Q: The target is alpha-tubulin N-acetyltransferase 1: MEFPFDINQLFPERISILDQTLAVSRKSSARPDLQENIATVLDELGRASAKAQQLTAPITSASKLQSQKHQLYLMKDGAANGGRGAVVGFLKVGYKKLFLLDRQRAHIEAEPLCILDFYIADNRQRHGYGLQLFDHMLQDKNVQPALMAYDRPSPKLLSFLAKHYNLTQSIPQVNNFVVFEGFFFDKSGSRCPPLTDQGMYGYL

The starting nanobody, numbered sequentially along its chain, is: EVQLVESGGGLVQPGRSLTLSCAASGFSISDNFMGWYRQAPGKQRELVAAIEPDKTYPADSVKGRFTISRDNAKNSIYLQMNSLRPEDTALYYCAAELPDDSTNYWGQGTQVTVSS

Predicted structure:
């Protein structure tokens, strides 16, 4: 996705992390013109993501990010667009308290990290960018994808999770979130383990 | 401030019907997850029915007997309970999940007792 301004001025890194401040650096937080251009990028990405998912309204926008406790990972191609850069895609995450059901249909309240929106530009798909962006988020958050919840995942996202993370078996829920087998296997529950899935040990 | 207030509980004979109401304040229910849960003495709290903006989810134990509904104008949800059984005796709770809030909300509960 290309813009009529230099996106390398907005996003110095290949992958940038944005939150409620719409600031990537102290330079961008001190300049209202840069924040306006960041907001334009977010709004266009949100519209593109909504269109790709056939939604009536965007899940992601600058105003929503400013009002929510979410984080957005943005990937660019800095050399594209005659050196002005192009945006490859984004991944939005946030912690949410959810009313979940375990395998025994028992009521569980949990606050997992959730995948809220995920978009790669159509001309950039099938080049491994989605995997690079998702893996960057997992490393930054120190989280396993089996311990996350997925808000209304598209068939494309479900195929991606099955292919790259072997997430194929969901536990039926009563909200619009998907959780996978292994989500409830972690009996310690105290932290996201960097190790093997201890939740696979024993049944609840 | 978010508040959920349940009403409509009481003593009822088996096979009869009862309607529970949950009035919400401090938020609009129209775009949010809402649910009815129940807790019988000595048991864990369990789901009865849930509602999202676009569909409903009755629990298997009450499917075909209980119906959850939403009235956006009154900012309220309802639980229509038909063909009541003694095993439906419990404290019934209203619950909400807000998309922009990191916390879950519970009402105080309303008692339903099914006894001859």
């Amino acid at each position: 996705m290309e813009f009529p301004f230099d996106i390398n001025q907005l996003f110095p890194e290949r992958i940038s992390i944005l939150d409620q401040t719409l600031a990537v650096s102290r330079k961008s937080s001190a300049r209202p013109d840069l924040q306006e251009n960041i907001a334009t990028v977010l709004d266009e990405l949100g519209r593109a993501s909504a269109k790709a998912q056939q939604l009536t309204a965007p899940i992601t926008s600058a105003s929503k990010l400013q009002s929510q406790k979410h984080q957005l990972y943005l990937m660019k191609d800095g050399a594209a667009n005659g050196g002005r850069g192009a945006v490859v895609g984004f991944l939005k995450v946030g912690y949410k308290k959810l009313f979940l059901l375990d395998r025994q249909r028992a009521h569980i309240e949990a606050e997992p990290l959730c995948i809220l929106d995920f978009y790669i530009a159509d001309n950039r798909q099938r080049h491994g960018y989605g995997l690079q962006l998702f893996d960057h988020m997992l490393q930054d958050k120190n989280v396993q994808p089996a311990l996350m919840a997925y808000d209304r995942p598209s068939p494309k996202l479900l195929s991606f999770l099955a292919k790259h993370y072997n997430l194929t078996q969901s536990i039926p829920q009563v909200n619009n979130f998907v959780v996978f087998e292994g989500f409830f296997f972690d009996k310690s529950g105290s932290r996201c383990p960097p190790l093997t899935d201890q939740g696979m040990y024993g049944y609840l | 401030e978010v508040q959920l207030v349940e009403s409509g509980g009481g003593l009822v004979q088996p096979g009869r019907s009862l309607t529970l109401s949950c009035a919400a304040s401090g938020f609009s229910i129209s775009d949010n997850f809402m649910g009815w849960y129940r807790q019988a003495p000595g048991k864990q709290r369990e789901l009865v029915a849930a509602i999202e903006p676009d569909k409903t989810y009755p629990a298997d134990s009450v499917k075909g007997r209980f119906t959850i509904s939403r009235d956006n104008a009154k900012n309220s949800i309802y639980l229509q309970m038909n063909s009541l059984r003694p095993e439906d005796t419990a404290l019934y709770y209203c619950a909400a999940e807000l998309p922009d809030d990191s916390t879950n909300y519970w009402g105080q509960g309303t008692q339903v007792t099914v006894s001859s």

A: Every structure and shift in binding described here is a prediction, with no measurement behind it.

Q: Is the nanobody's p.Glu52Tyr variant a stronger binder?

A: No, it's predicted to be weaker. In CDR2, both side chains lie against target Asn175 and Asn176, but glutamate hydrogen-bonds to the Asn176 backbone, while tyrosine bonds to its side chain. CDR3 contacts also rearrange: binder Asp100 trades target Gln68 for Lys64, and binder Asn104 loses its hydrogen bond to target Glu109. Any of these differences could contribute. The start remains the running best.

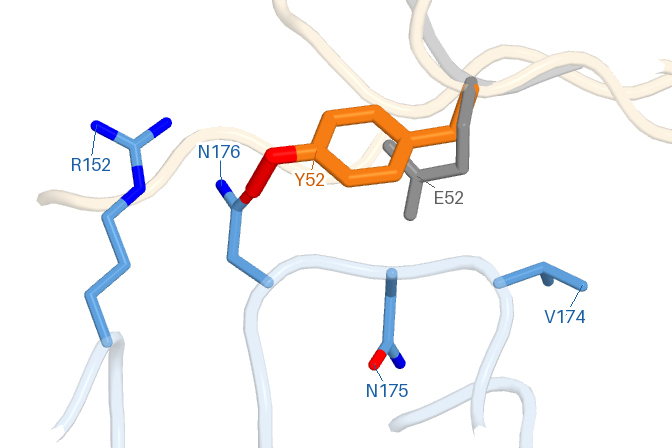
The p.Glu52Tyr site, with the old binder laid onto the new pose, shows the old side chain in gray, the new in orange, and target Asn175 and Asn176 in blue. The close-ups each come from a single predicted structure, whose polar contacts are dashed; a bond that most other predictions lack is treated as absent in the text.

Q: Does p.Thr103Asp make the association less stable?

A: No, the modelled association becomes more stable. In CDR3, threonine only grazes target Lys97, whereas aspartate rests against it and forms a salt bridge, the likely source of the gain. The backbone of binder Leu98 also picks up a hydrogen bond to target Lys96. This becomes the running best.

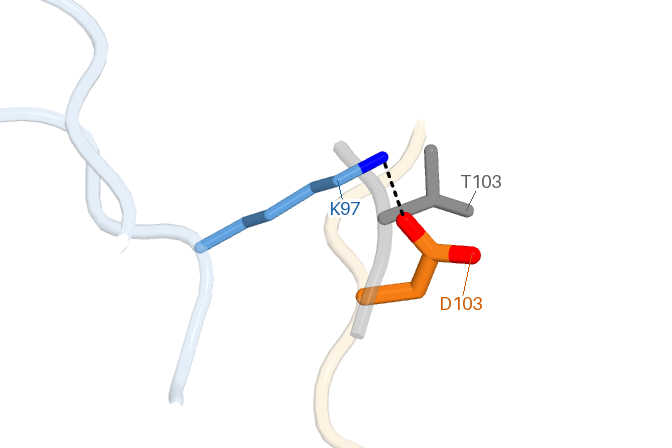
The p.Thr103Asp change is shown beside target Lys97.

Q: Does p.Phe33Asn strengthen the binder's hold?

A: No, predicted binding gets much weaker. Phe33 in CDR1 nestles against target Phe99, Val174 and Asn175, and with asparagine the binder has no reliable placement. A small polar side chain probably cannot cover this largely nonpolar patch.

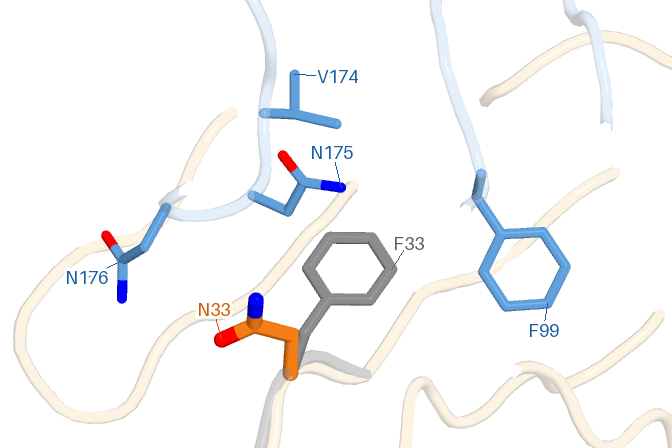
The p.Phe33Asn variant is laid onto the earlier pose near target Phe99, Val174 and Asn175.

Q: Say what p.Asp103Arg/p.Asn104Thr does to the interaction.

A: It loosens the predicted interaction greatly, leaving no trustworthy pose. In the running best, Asp103 pairs with target Lys97, and Asn104 touches target Lys97 and Phe99. Arginine may repel the lysine and branched threonine may fit badly, but this step cannot separate the two.

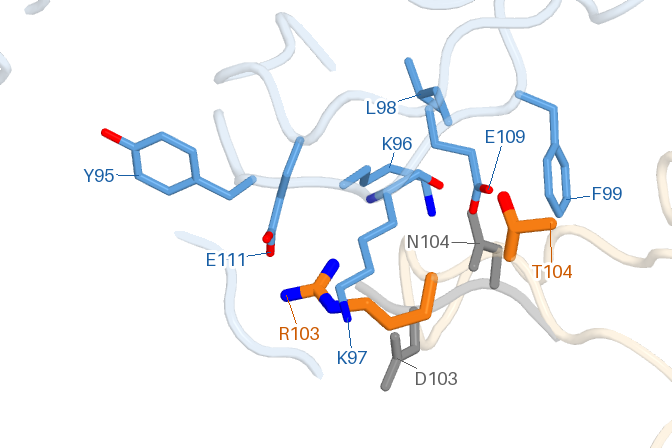
The p.Asp103Arg/p.Asn104Thr variant is overlaid on the earlier pose near target Lys97, Phe99 and Glu109.

Q: Would dropping p.Asp103Leu from the panel mean missing a better binder?

A: No, drop it; computed binding declines sharply, and the pose is uncertain. Leucine cannot form the salt bridge to target Lys97. Threonine lacks that bridge too, so a greasy side chain beside the charge may carry an extra cost.

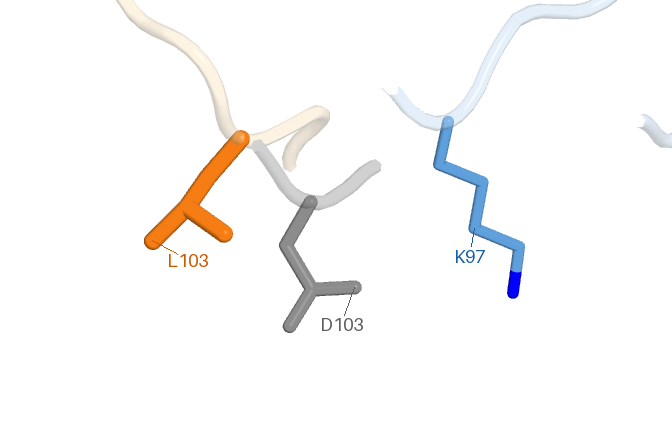
The p.Asp103Leu change appears next to target Lys97.

Q: Might p.Ser102Lys be expected to bind more poorly?

A: Yes, far poorer binding is expected, with no dependable pose. Ser102 in CDR3 shares a backbone-to-backbone hydrogen bond with target Lys97. Lysine could in principle keep that bond, but its long, positive side chain may be unwelcome near target Lys96 and Lys97.

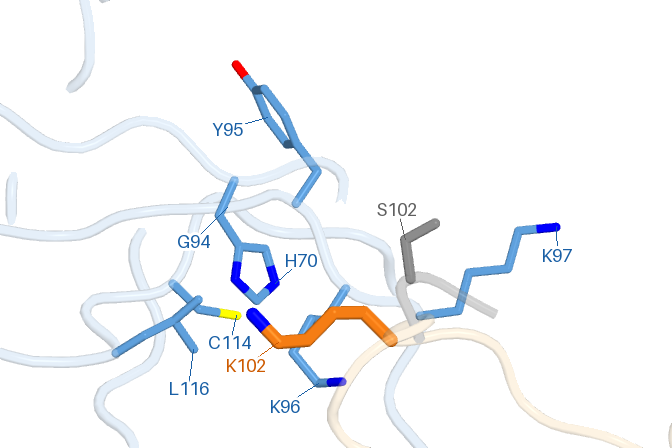
The p.Ser102Lys variant is placed on the earlier pose near target Tyr95, Lys96 and Lys97.

Q: Is the p.Glu97Tyr/p.Pro99Glu variant a stronger binder?

A: No, it's predicted to be much weaker. In CDR3, Glu97 contacts target Leu98 and Phe99 and hydrogen-bonds to the target's Phe99 backbone and Asn175, while binder Pro99 just brushes target Lys96. The variant cannot be placed reliably. The tyrosine ring may crowd the site, though neither change is isolated here.

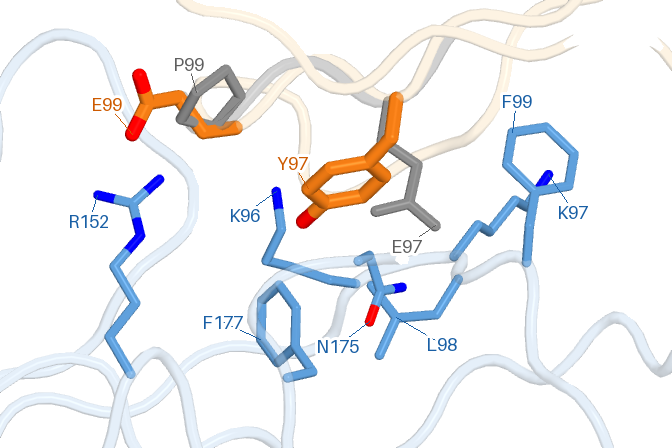
The p.Glu97Tyr/p.Pro99Glu variant is laid onto the earlier pose near target Lys96, Phe99 and Asn175.

Q: Does p.Glu97Ile make the association less stable?

A: Yes, the modelled association becomes far less stable, with no clear pose. Isoleucine's side chain can make neither of glutamate's hydrogen bonds, and its branched, nonpolar bulk may sit poorly against the target backbone at Phe99.

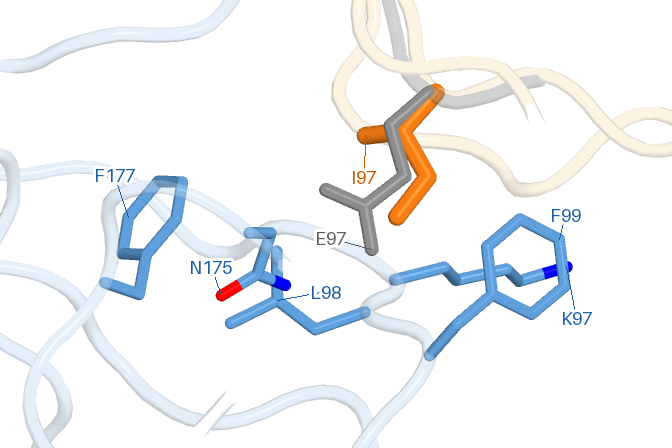
The p.Glu97Ile variant is overlaid on the earlier pose near target Leu98, Phe99 and Asn175.

Q: Does p.Glu97Ser strengthen the binder's hold?

A: Yes, it strengthens predicted binding. Serine still touches target Phe99 but gives up both hydrogen bonds and the contact with target Leu98, so contacts alone don't explain the gain. Perhaps a small polar residue avoids the cost of burying a charge without adding nonpolar bulk. It joins Asp103 in the running best.

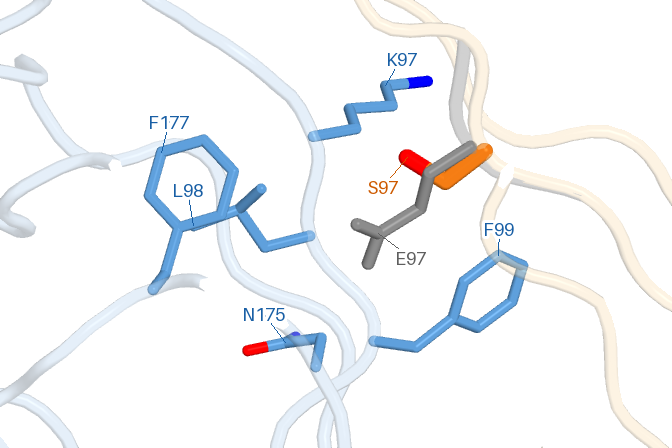
The p.Glu97Ser change is shown with target Leu98, Phe99 and Asn175.

Q: Say what p.Phe33Trp/p.Pro99Glu does to the interaction.

A: It tightens the predicted interaction greatly. Trp33 keeps the contacts with target Phe99, Val174 and Asn175 and adds a hydrogen bond to the Val174 backbone, which phenylalanine's ring cannot offer. Binder Tyr57 now also meets target Asn175 and bonds to its backbone. Where proline skims target Lys96, Glu99 sits near target Asp151, a seemingly unfavorable pairing of like charges. The contacts suggest tryptophan helps, but the result belongs to the pair, and both enter the running best.

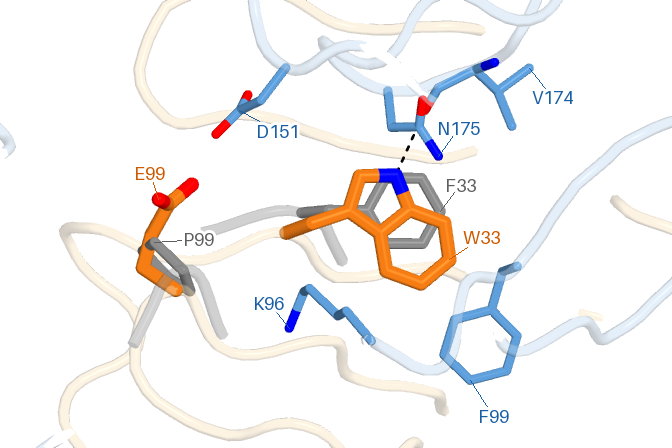
The p.Phe33Trp/p.Pro99Glu changes appear with target Phe99, Asp151, Val174 and Asn175.

Q: Would dropping p.Tyr57His/p.Asn104Thr mean missing a better binder?

A: No, computed binding falls steeply, and no convincing pose emerges. Tyr57 in CDR2 lies against target Val174 and Asn175, and the shorter histidine may not reach the Asn175 backbone. Binder Asn104 now contacts target Lys97, Leu98 and Phe99 and hydrogen-bonds to Glu109. Disturbing either site could account for the loss.

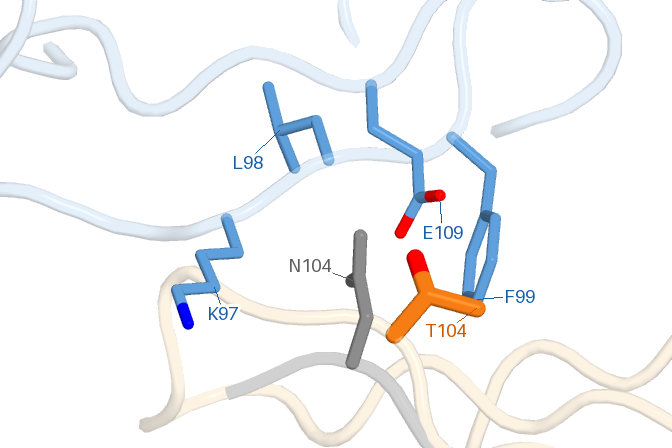
The p.Asn104Thr change is shown on the earlier pose near target Lys97, Phe99 and Glu109.

Q: Might p.Tyr57His/p.Ala96Leu bind more poorly?

A: Yes, much poorer binding is expected, and the placement is unresolved. Ala96 in CDR3 makes only glancing contact with target Phe99, and there may be no room for leucine. Histidine again puts the tyrosine's contacts at risk, so the cause stays ambiguous.

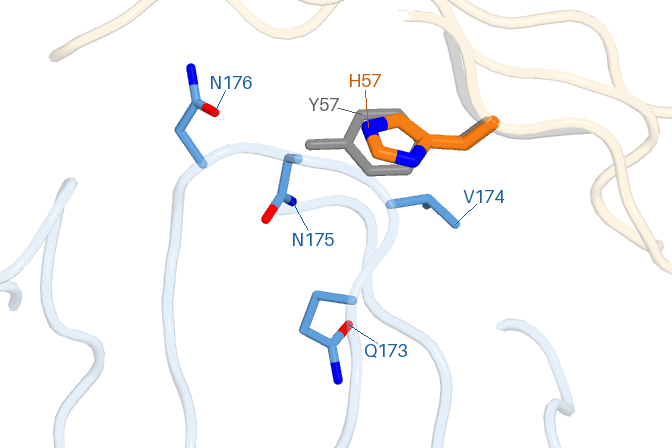
The p.Tyr57His change is shown on the earlier pose near target Val174 and Asn175.

Q: Is the p.Ser97Leu/p.Asn104Asp variant a stronger binder?

A: No, it's predicted to be far weaker, without a reliable pose. Leucine adds bulk where serine meets target Phe99, and aspartate puts a negative charge where asparagine bonds to target Glu109. Crowding and repulsion are both plausible.

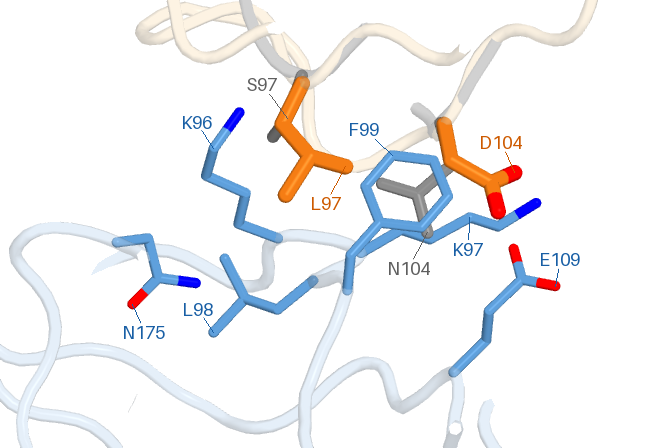
The p.Ser97Leu/p.Asn104Asp variant is laid onto the earlier pose near target Phe99 and Glu109.

Q: Does p.Asn104Thr alone make the association less stable?

A: Yes, the modelled association is much less stable, and the pose is uncertain. Threonine is shorter and branches earlier, so it probably cannot lie along target Lys97 to Phe99 and still reach Glu109. This change could be enough to explain the earlier losses in pairs containing it, though that does not clear its partners.

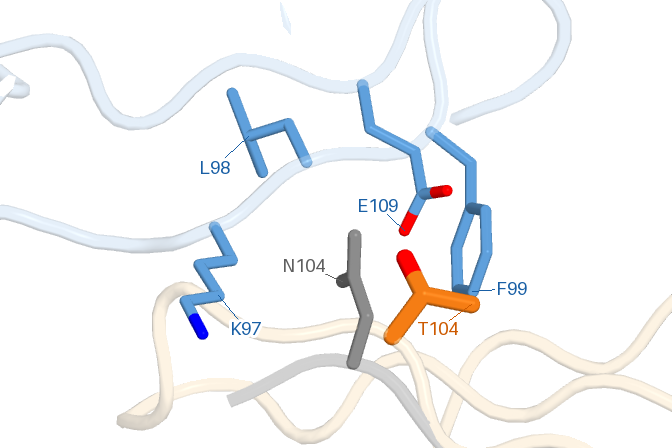
The p.Asn104Thr variant is overlaid on the earlier pose near target Lys97, Leu98, Phe99 and Glu109.

Q: Does p.Ser28Thr/p.Asn104Thr strengthen the binder's hold?

A: No, predicted binding gets far weaker. Position 28 in CDR1 has no lasting target contact with either residue, and Thr104 keeps none of asparagine's. The binder shifts, parting its Leu47, Ala50 and Trp106 from target Leu101, Val174 and Glu109, respectively. Given the previous step, Thr104 is the likely cause.

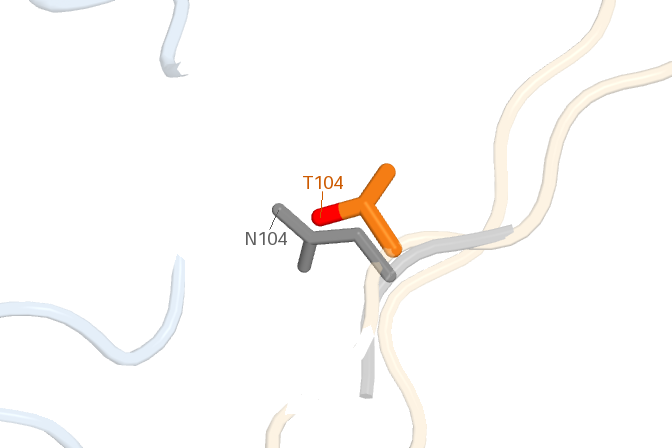
The p.Asn104Thr change is shown with the old binder laid onto the new pose and no target residue near enough to draw.

Q: Say what p.Trp33Asn/p.Ser97Phe does to the interaction.

A: It loosens the predicted interaction severely, leaving no credible pose. Asparagine removes the ring that covers target Phe99, Val174 and Asn175, while phenylalanine may overfill serine's place beside target Phe99. Both ideas fit earlier steps, but their shares are unknown.

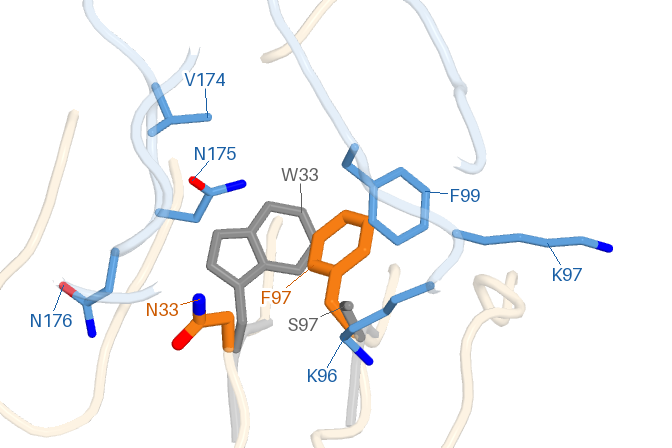
The p.Trp33Asn/p.Ser97Phe variant is placed on the earlier pose near target Phe99, Val174 and Asn175.

Q: Which design ranks best overall?

A: The p.Phe33Trp/p.Glu97Ser/p.Pro99Glu/p.Thr103Asp variant, which has a confidently modelled interface and is predicted to bind far better than the start. Its sequence is: EVQLVESGGGLVQPGRSLTLSCAASGFSISDNWMGWYRQAPGKQRELVAAIEPDKTYPADSVKGRFTISRDNAKNSIYLQMNSLRPEDTALYYCAASLEDDSDNYWGQGTQVTVSS

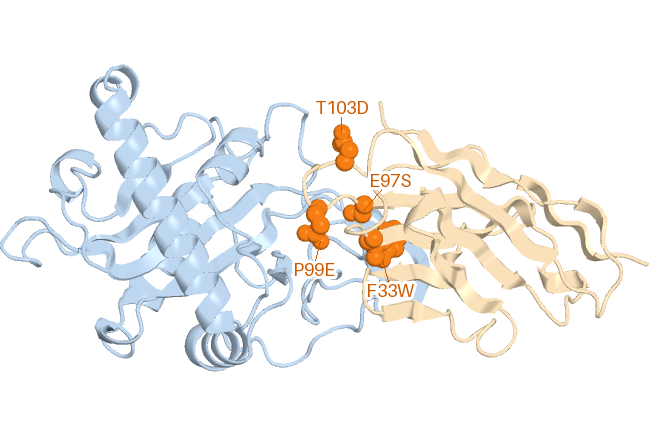
The whole final complex shows the target in pale blue and the binder in pale orange, with side chains that differ from the start as orange spheres.

Q: What does this target want from a binder?

A: The predictions favor an aromatic residue at binder position 33, over target Phe99, Val174 and Asn175. Tryptophan paired with Glu99 ranks highest, though the glutamate's own value is unknown. In CDR3, they favor small, polar Ser97 beside target Phe99, negative Asp103 against target Lys97, and Asn104's neutral amide reaching target Glu109. In CDR2, Glu52 and Tyr57 bond to the target backbone at Asn176 and Asn175. Framework residues Tyr37, Leu47 and Trp106 cover target Phe99, Leu101 and His107, but are never varied.

On the binder, the predictions argue against asparagine at 33, tyrosine at 52, isoleucine and probably other bulky hydrophobic residues at 97, lysine at 102, leucine at 103 and threonine at 104. His57, Leu96, Arg103 and Asp104 are also suspect, but only on the evidence of paired changes.